# Nanobody binder to the Tsi6 domain-containing protein from Polyangiaceae

Target, Tsi6 domain-containing protein: MARPLIASREEFFRMLAETSAELDDLVKREPTHPCWRGIQEQLRAMTFWSAQGDPTPEQQGRINIGLIVVRELEPAETPELADLNSRLHLLNYAWRYWPPGK

Starting nanobody: QVQLVESGGGSAQPGGSLRLSCAVSGSTSNIIVMGWFRQAPGKQRELVARIFRGATYINYADSVKGRFTISRDNGWNTVYLQSNSLKPEDSAVYYCNVLGVDRESLEGEDYWGQGTQVTVSS

The predicted pose of the binder on its target:
């Protein structure tokens, strides 16, 4: 069965860009937070690699945002952070099971 | 395990409305996003709307924006799709879908309902 939760490269890119912008703001507002900069860097890497085409298995293995969320960011303190955590999980999932098969 | 039961499908006239419901039961703590997909005969299944766990981030397909509204109750027990201003091209089987992430393995598990038919007369 296809995994249609992110249905296209364009949808992935849109969600990634929105989430990355949110992380940029979080790093600015909370520069000493133990997780935001690390997550920001991984989102930026995903942006760069997905713009180049399909990620390689090595590039897929370099992303562990899901683990950071589970270990450090759950439970979320607000509905907005809960949705951020869920988007991070969805992006991590899409990256791990990169579906834009050709 | 998560179980999904859709209801609310049926026939409508153009310009009419239907409210779809999806009852969600079982182990819901791992759920991160819930949504509705649809599939018309001969077409690929497509996203209609989805709502993330905190209910502050929602996505709609362009074809339904302004006409359809997704919502959920506070317990994640029911997700709704209010489908207004229906058109014949909205005719499809509508599937409720949830994605969960196992917190231990980080594996994703998606669950699908059996589907409910929406038919809008031409």

The structures, and every gain, loss or neutral effect described here, are computational estimates, not measurements. Residues are numbered sequentially along each chain.

## CDR2 between Leu5 and Asp83

The first variant changes arginine 50 to valine in CDR2, and it is predicted to bind far more weakly, so the parent sequence stays as it is. In the parent sequence, the Arg50 side chain hydrogen-bonds to the backbone of target Leu5 and forms a salt bridge with target Glu11. The variant yields no reliable modelled pose, so its new contacts cannot be read. A likely reason is charge: valine is uncharged and nonpolar, and can replace neither interaction.

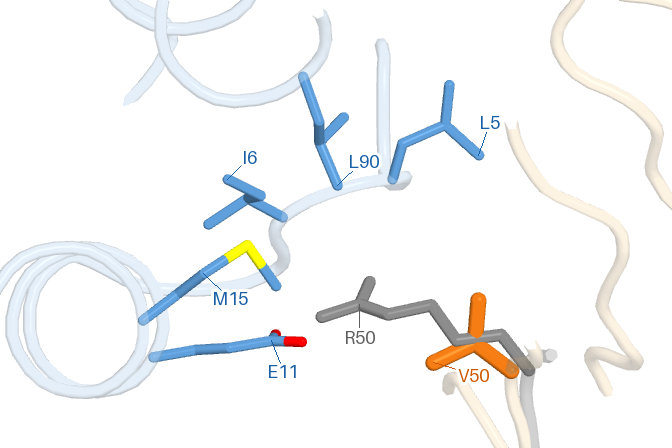
Close-up of arginine 50 to valine laid onto the earlier design's pose, with the old side chain gray, the new one orange and target residues Leu5, Ile6, Glu11, Met15 and Leu90 blue. Dashes in these pictures mark polar contacts in a single prediction; only those that persist from model to model count as bonds in the text.

The next variant joins two CDR2 replacements, arginine 53 to glutamate and tyrosine 57 to alanine. Predicted affinity decreases, and neither is kept. Arg53 gives up a backbone hydrogen bond to target Asp83, while Glu53 gains one to target Ser86. Tyr57 had hydrogen-bonded to target Glu18 and rested against target Asp83 and Arg87; Ala57 keeps only its Asp83 contacts, including the backbone hydrogen bond. The small alanine side chain probably cannot reach Glu18 or Arg87, though the pair does not show which replacement costs more.

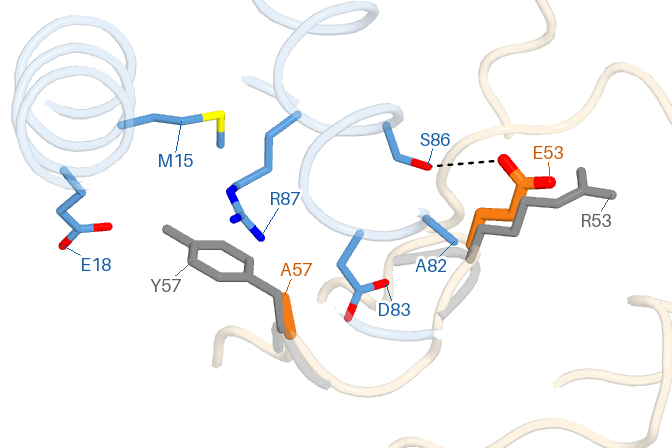
Close-up of tyrosine 57 to alanine and arginine 53 to glutamate, with target residues Met15, Glu18, Ala82, Asp83, Ser86 and Arg87.

Threonine 56 to lysine in CDR2 is then combined with aspartate 110 to phenylalanine in CDR3. The predicted effect is close to neutral, and the parent sequence is retained. Lys56 keeps the backbone hydrogen bond to target Asp83 and the contact with target Pro79, but loses the side-chain hydrogen bond to Asp83 and the contact with target Glu80. Phe110, in turn, lies against target Arg3, Leu5 and Tyr93. These gains and losses may offset one another.

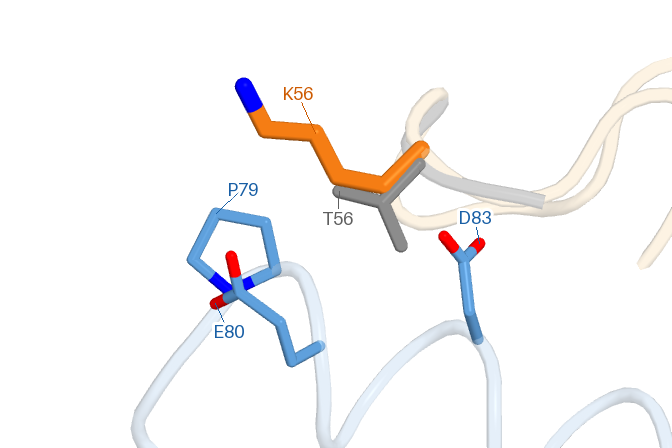
Close-up of threonine 56 to lysine, with target residues Pro79, Glu80 and Asp83.

## CDR1 and CDR2 beside Leu90

The next variant pairs valine 33 to isoleucine in CDR1 with alanine 55 to glycine in CDR2. It is predicted to bind more tightly, and both replacements enter the parent sequence. Val33 has no lasting contact with the target, whereas Ile33 rests against target Leu90. Gly55 preserves the backbone hydrogen bond to target Asp83 that Ala55 made. Binder Leu99 loses its contact with target Tyr93 in this model. The larger nonpolar side chain at 33 may help, but the two replacements are not separated.

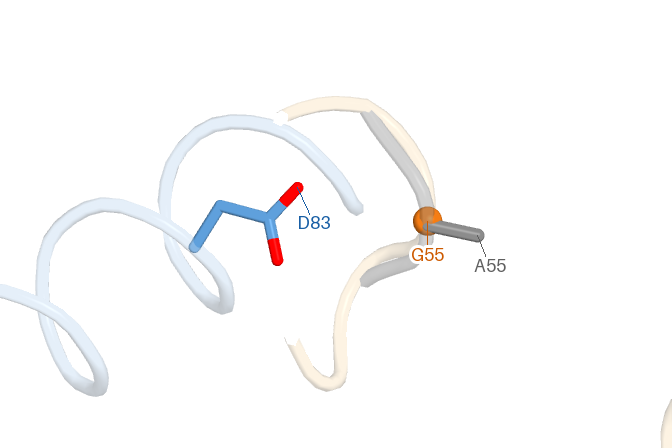
Close-up of alanine 55 to glycine, with target residue Asp83.

Threonine 56 to proline is strongly disfavored by the calculation and is not carried forward. Thr56 touches target Pro79 and Glu80 and hydrogen-bonds to target Asp83 through both its backbone and its side chain. With proline the complex cannot be modelled reliably. Proline's ring restricts the backbone, which may matter here, since the lysine variant kept its backbone hydrogen bond and came out near neutral.

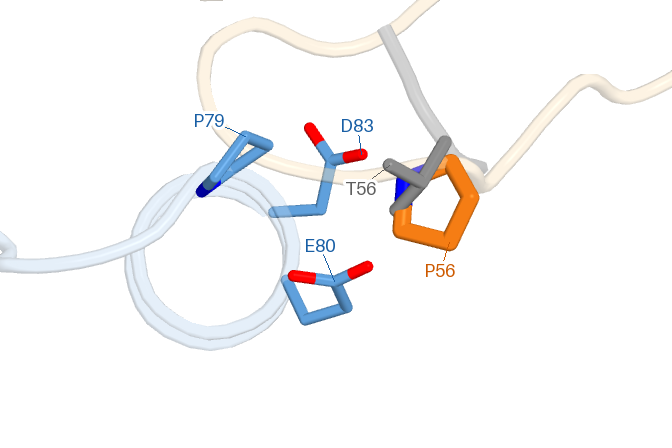
Close-up of threonine 56 to proline laid onto the earlier design's pose, with target residues Pro79, Glu80 and Asp83.

Phenylalanine 52 to valine, also in CDR2, is expected to reduce affinity greatly, and Phe52 remains. Its aromatic ring lies against target Met15, Asp83, Ser86, Arg87 and Leu90. The valine variant has no dependable pose to compare. Valine is smaller and lacks the ring, so it probably covers less of this broad surface.

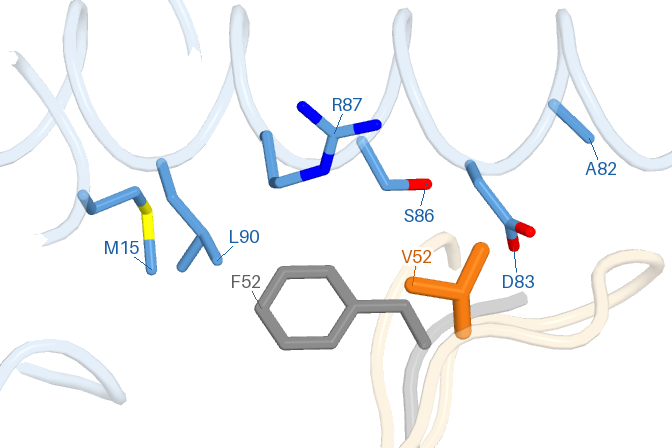
Close-up of phenylalanine 52 to valine, with target residues Met15, Ala82, Asp83, Ser86, Arg87 and Leu90.

## CDR3 along Tyr93 and Arg96

Glycine 108 to alanine in CDR3 is predicted to bind more tightly, and it joins the parent sequence. The backbone hydrogen bond at this position shifts from target Tyr93 to target Arg96. Elsewhere, binder Leu99 gains contacts with target Leu90 and Tyr93, and binder Glu107 lies against Arg96. There are losses too, including the salt bridge between binder Arg103 and target Glu74. The better packing of Leu99 may contribute to the gain, which belongs to this single replacement.

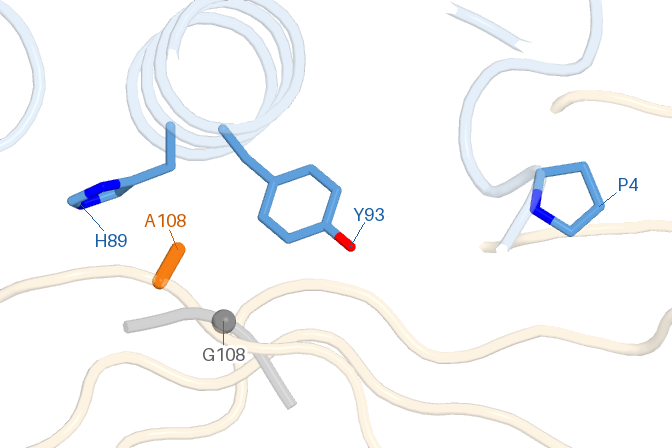
Close-up of glycine 108 to alanine, with target residues Pro4, His89 and Tyr93.

Isoleucine 32 to valine in CDR1 comes together with leucine 106 to glycine in CDR3. Predicted affinity increases, and both are adopted. Val32 keeps the backbone hydrogen bond to target Ser86 and touches both Ser86 and target His89. Leu106 had rested against target Leu67 and Val70; Gly106, without a side chain, is merely nearby. Losing that nonpolar contact would not by itself suggest an improvement, so the contacts leave the result unexplained.

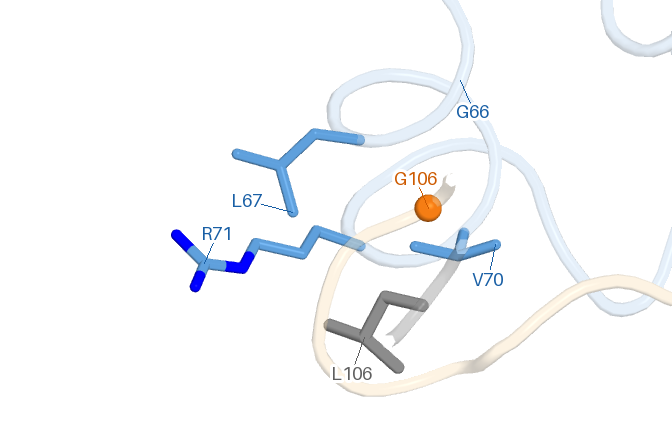
Close-up of leucine 106 to glycine, with target residues Gly66, Leu67, Val70 and Arg71.

## CDR2 at Asp83, with CDR1 and CDR3 alongside

Glycine 54 to aspartate and tyrosine 57 to asparagine, both in CDR2, form a variant that is predicted to bind far more weakly. The parent sequence is unchanged. Gly54 loses its backbone hydrogen bond to target Asp83, and Asn57 loses the contacts Tyr57 made with target Glu18 and Arg87. Binder Val32 also lets go of Ser86 and His89. Asp54 adds both bulk and negative charge near the negative Asp83, a plausible penalty, but the pair leaves the shares unresolved.

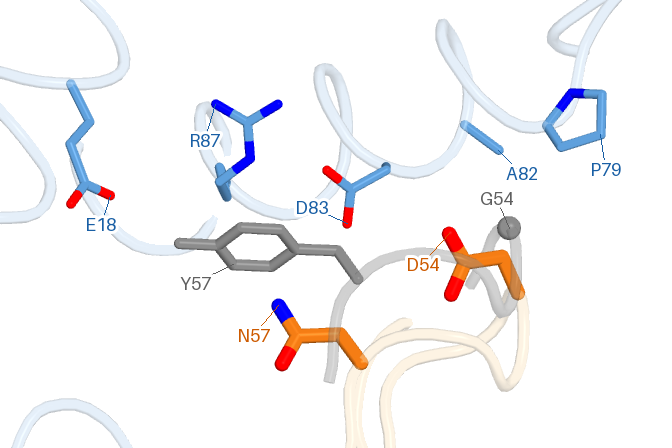
Close-up of tyrosine 57 to asparagine and glycine 54 to aspartate, with target residues Glu18, Pro79, Ala82, Asp83 and Arg87.

Tyrosine 57 to arginine is next tried with glycine 106 to tryptophan. The combination is disfavored by the calculation and is dropped. Arg57 forms a salt bridge with target Glu18 and keeps the backbone hydrogen bond to target Asp83, but its positive charge also sits close to target Arg87. Trp106 covers target Asn64, Gly66, Leu67 and Val70, while binder Glu107 loses its hydrogen bond to target Asn92. Repulsion between the two arginines may contribute; the extra contact at 106 does not rescue the pair.

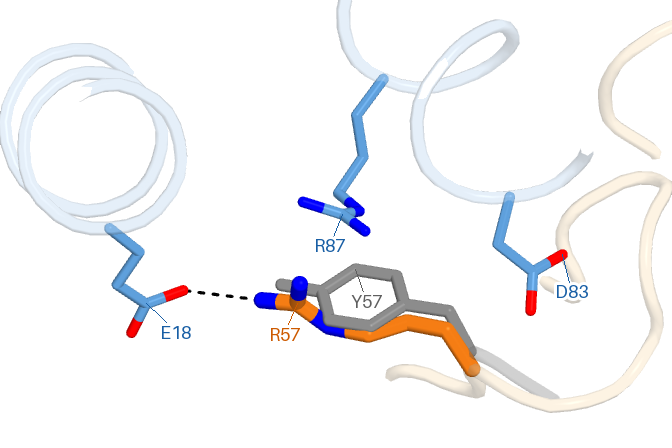
Close-up of tyrosine 57 to arginine, with target residues Glu18, Asp83 and Arg87.

Isoleucine 33 to tyrosine in CDR1 and asparagine 97 to tyrosine in CDR3 make up another variant, whose predicted effect is strongly negative. Neither is kept. Tyr33 still rests against target Leu90, and Tyr97 only approaches target Tyr93. Meanwhile binder Leu99 loses target Leu5, and binder Asp110 loses its packing against Tyr93. Two bulkier side chains may disturb these neighbours, though the individual contributions are unknown.

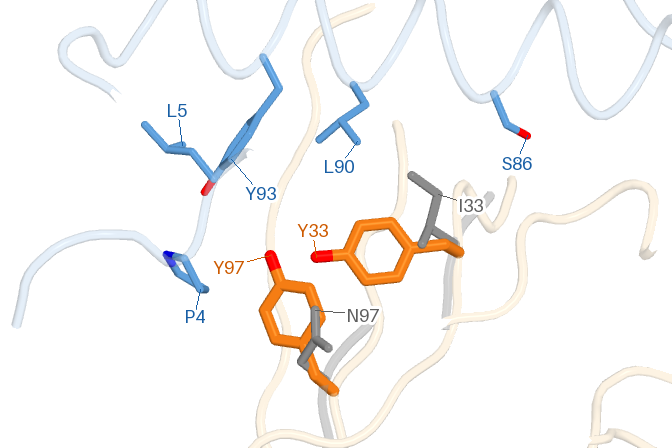
Close-up of isoleucine 33 to tyrosine and asparagine 97 to tyrosine, with target residues Pro4, Leu5, Ser86, Leu90 and Tyr93.

## CDR3 from Arg96 to Leu5

Glutamate 107 to tyrosine in CDR3 leaves predicted affinity about level, and the parent sequence keeps Glu107. That residue hydrogen-bonds to target Asn92 and forms a salt bridge with target Arg96. Tyr107 instead lies against Arg96, while binder Glu109 forms a salt bridge with the same arginine. This substitute negative charge may explain why the change costs little.

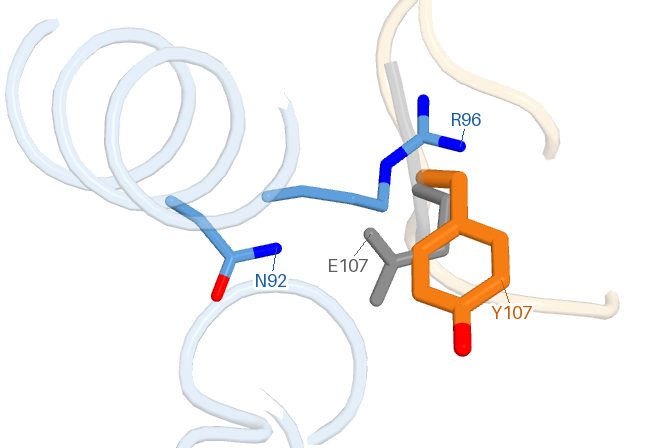
Close-up of glutamate 107 to tyrosine, with target residues Asn92 and Arg96.

Phenylalanine 52 to tyrosine is paired with aspartate 110 to serine, and the calculation finds almost no difference. Neither is adopted. Tyr52 touches the same target residues as Phe52: Asp83, Ser86, Arg87 and Leu90. Ser110 keeps contact with target Tyr93 but loses the hydrogen bond to it, the salt bridge with target Arg3 and the contact with target Leu5. The retained aromatic ring at 52 probably helps hold the interface, and small gains elsewhere may balance the losses at 110.

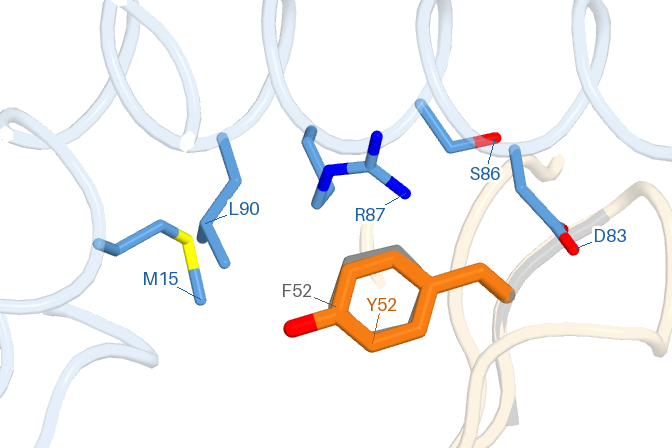
Close-up of phenylalanine 52 to tyrosine, with target residues Met15, Asp83, Ser86, Arg87 and Leu90.

Glycine 54 to alanine and leucine 99 to arginine are introduced together. This variant is expected to reduce affinity greatly, and the parent sequence stands. Gly54 supplies a backbone hydrogen bond to target Asp83, and Leu99 nestles against target Leu5, Leu90 and Tyr93. No trustworthy pose exists for the variant. Placing a charged side chain in the largely nonpolar surroundings of Leu99 is a likely problem, but alanine 54 may share the blame.

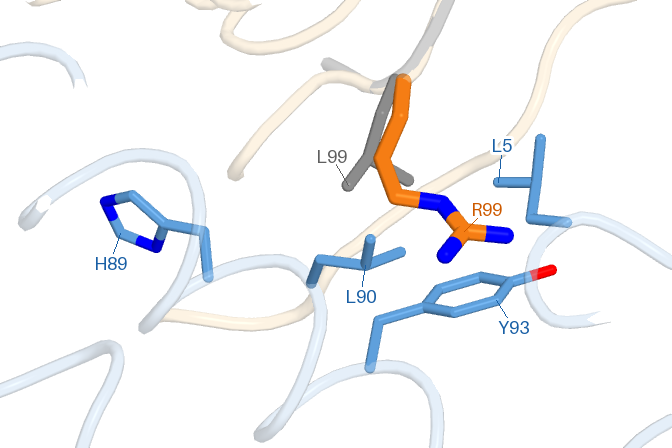
Close-up of leucine 99 to arginine laid onto the earlier design's pose, with target residues Leu5, His89, Leu90 and Tyr93.

Glycine 55 to asparagine and leucine 99 to tryptophan follow, and they too are predicted to bind far more weakly. Both are discarded. Asn55 retains the backbone hydrogen bond to target Asp83. Trp99 keeps all of Leu99's target contacts and adds His89, yet binder Val32 loses its links to Ser86 and His89, and Glu107 loses its hydrogen bond to Asn92. Tryptophan's bulk may displace these neighbours, although the pair does not isolate its effect.

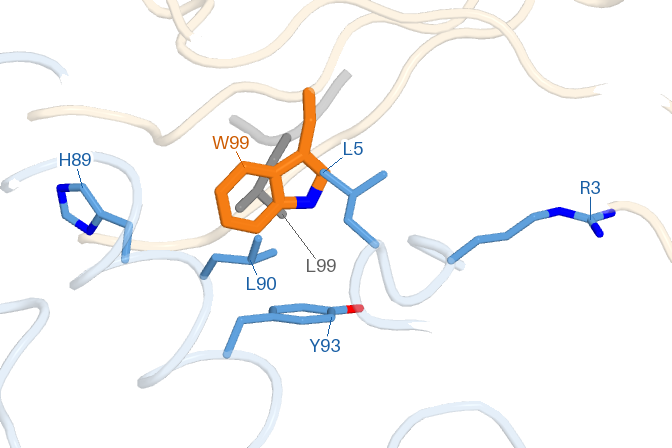
Close-up of leucine 99 to tryptophan, with target residues Arg3, Leu5, His89, Leu90 and Tyr93.

## The Asp83 turn and the Leu5 pocket

Glycine 54 to threonine, made alone, is strongly disfavored by the calculation, so Gly54 stays. Thr54 makes a side-chain hydrogen bond to target Asp83 in place of the glycine's backbone one. However, binder Gly55 and Thr56 lose their backbone hydrogen bonds to Asp83, and Val32 loses its own to Ser86. The added side chain probably disturbs this close approach.

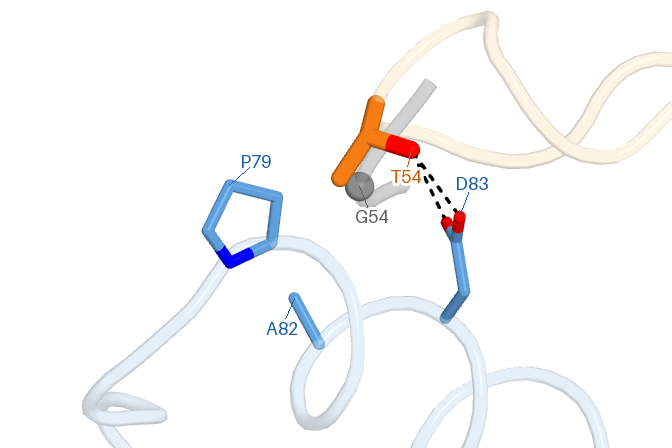
Close-up of glycine 54 to threonine, with target residues Pro79, Ala82 and Asp83.

Arginine 53 to lysine and tyrosine 57 to aspartate together have a roughly neutral predicted effect, and neither is carried forward. Lys53 loses the backbone hydrogen bond to target Ser86. Asp57 gives up target Glu18 but keeps its backbone hydrogen bond to target Asp83 and forms a salt bridge with target Arg87. That attraction between opposite charges may compensate for much of what tyrosine provided.

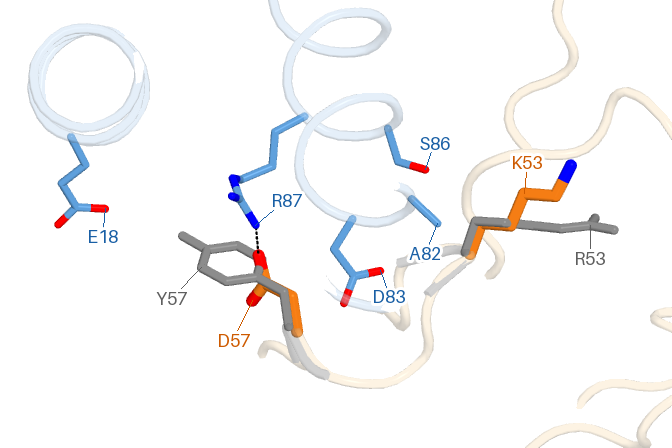
Close-up of tyrosine 57 to aspartate and arginine 53 to lysine, with target residues Glu18, Ala82, Asp83, Ser86 and Arg87.

Leucine 99 to valine and glycine 106 to isoleucine, both in CDR3, give a variant with lower predicted affinity, and the parent sequence is kept. Val99 touches target Pro4 and Leu5 but no longer reaches Leu90 or Tyr93. Ile106 gains contact with target Gly66 and Val70 and a backbone hydrogen bond to target Arg96. Val32 again loses Ser86 and His89. The shorter side chain at 99 may account for part of the loss, but the pair cannot settle it.

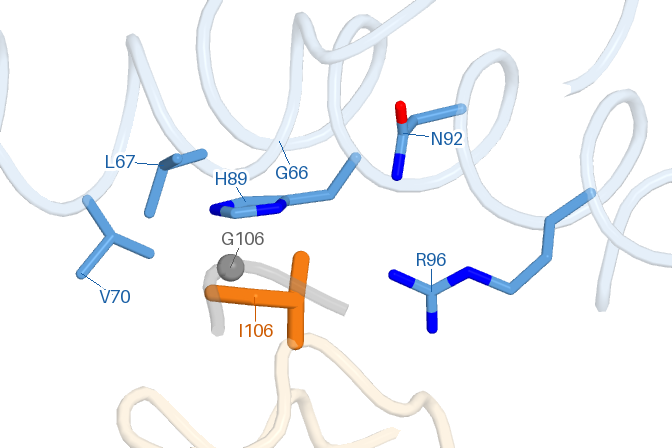
Close-up of glycine 106 to isoleucine, with target residues Gly66, Leu67, Val70, His89, Asn92 and Arg96.

## The best sequence

The best design is the parent sequence carrying Val32, Ile33, Gly55, Gly106 and Ala108. It is predicted to bind far more tightly than the starting nanobody.

Final nanobody: QVQLVESGGGSAQPGGSLRLSCAVSGSTSNIVIMGWFRQAPGKQRELVARIFRGGTYINYADSVKGRFTISRDNGWNTVYLQSNSLKPEDSAVYYCNVLGVDRESGEAEDYWGQGTQVTVSS

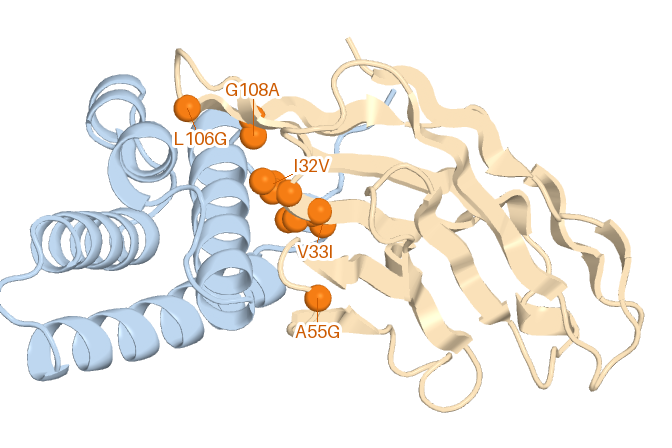
The whole final complex, with the target pale blue, the binder pale orange and the side chains that differ from the start shown as orange spheres.

## What this target wants from a binder

The predictions favor a CDR2 that fits closely around target Asp83. Glycine at 54 is the clearest requirement: threonine alone is heavily penalized, and the pairs containing alanine or aspartate fare just as badly. Position 56 tolerates lysine in a pair but not proline. Position 52 calls for an aromatic side chain, with tyrosine seemingly acceptable, and position 50 favors arginine over valine, beside target Leu5 and Glu11.

At 57, tyrosine serves both Glu18 and Arg87. Aspartate appears tolerable, while alanine, asparagine and arginine all occur in weaker pairs. In CDR1, isoleucine at 33 suits the nonpolar surface of Leu90; tyrosine there is doubtful.

In CDR3, leucine at 99 fits among Leu5, Leu90 and Tyr93. Arginine, tryptophan and valine all appear in weaker variants, though never alone. Alanine at 108 is favored over glycine on its own evidence. Glycine at 106 arrives in a favorable pair, and refilling the position with tryptophan or isoleucine coincides with losses, so extra nonpolar contact there is no guarantee of improvement. Positions 107 and 110 look more permissive. The main things to avoid are side chains at 54, proline at 56, loss of the ring at 52 and loss of the charge at 50.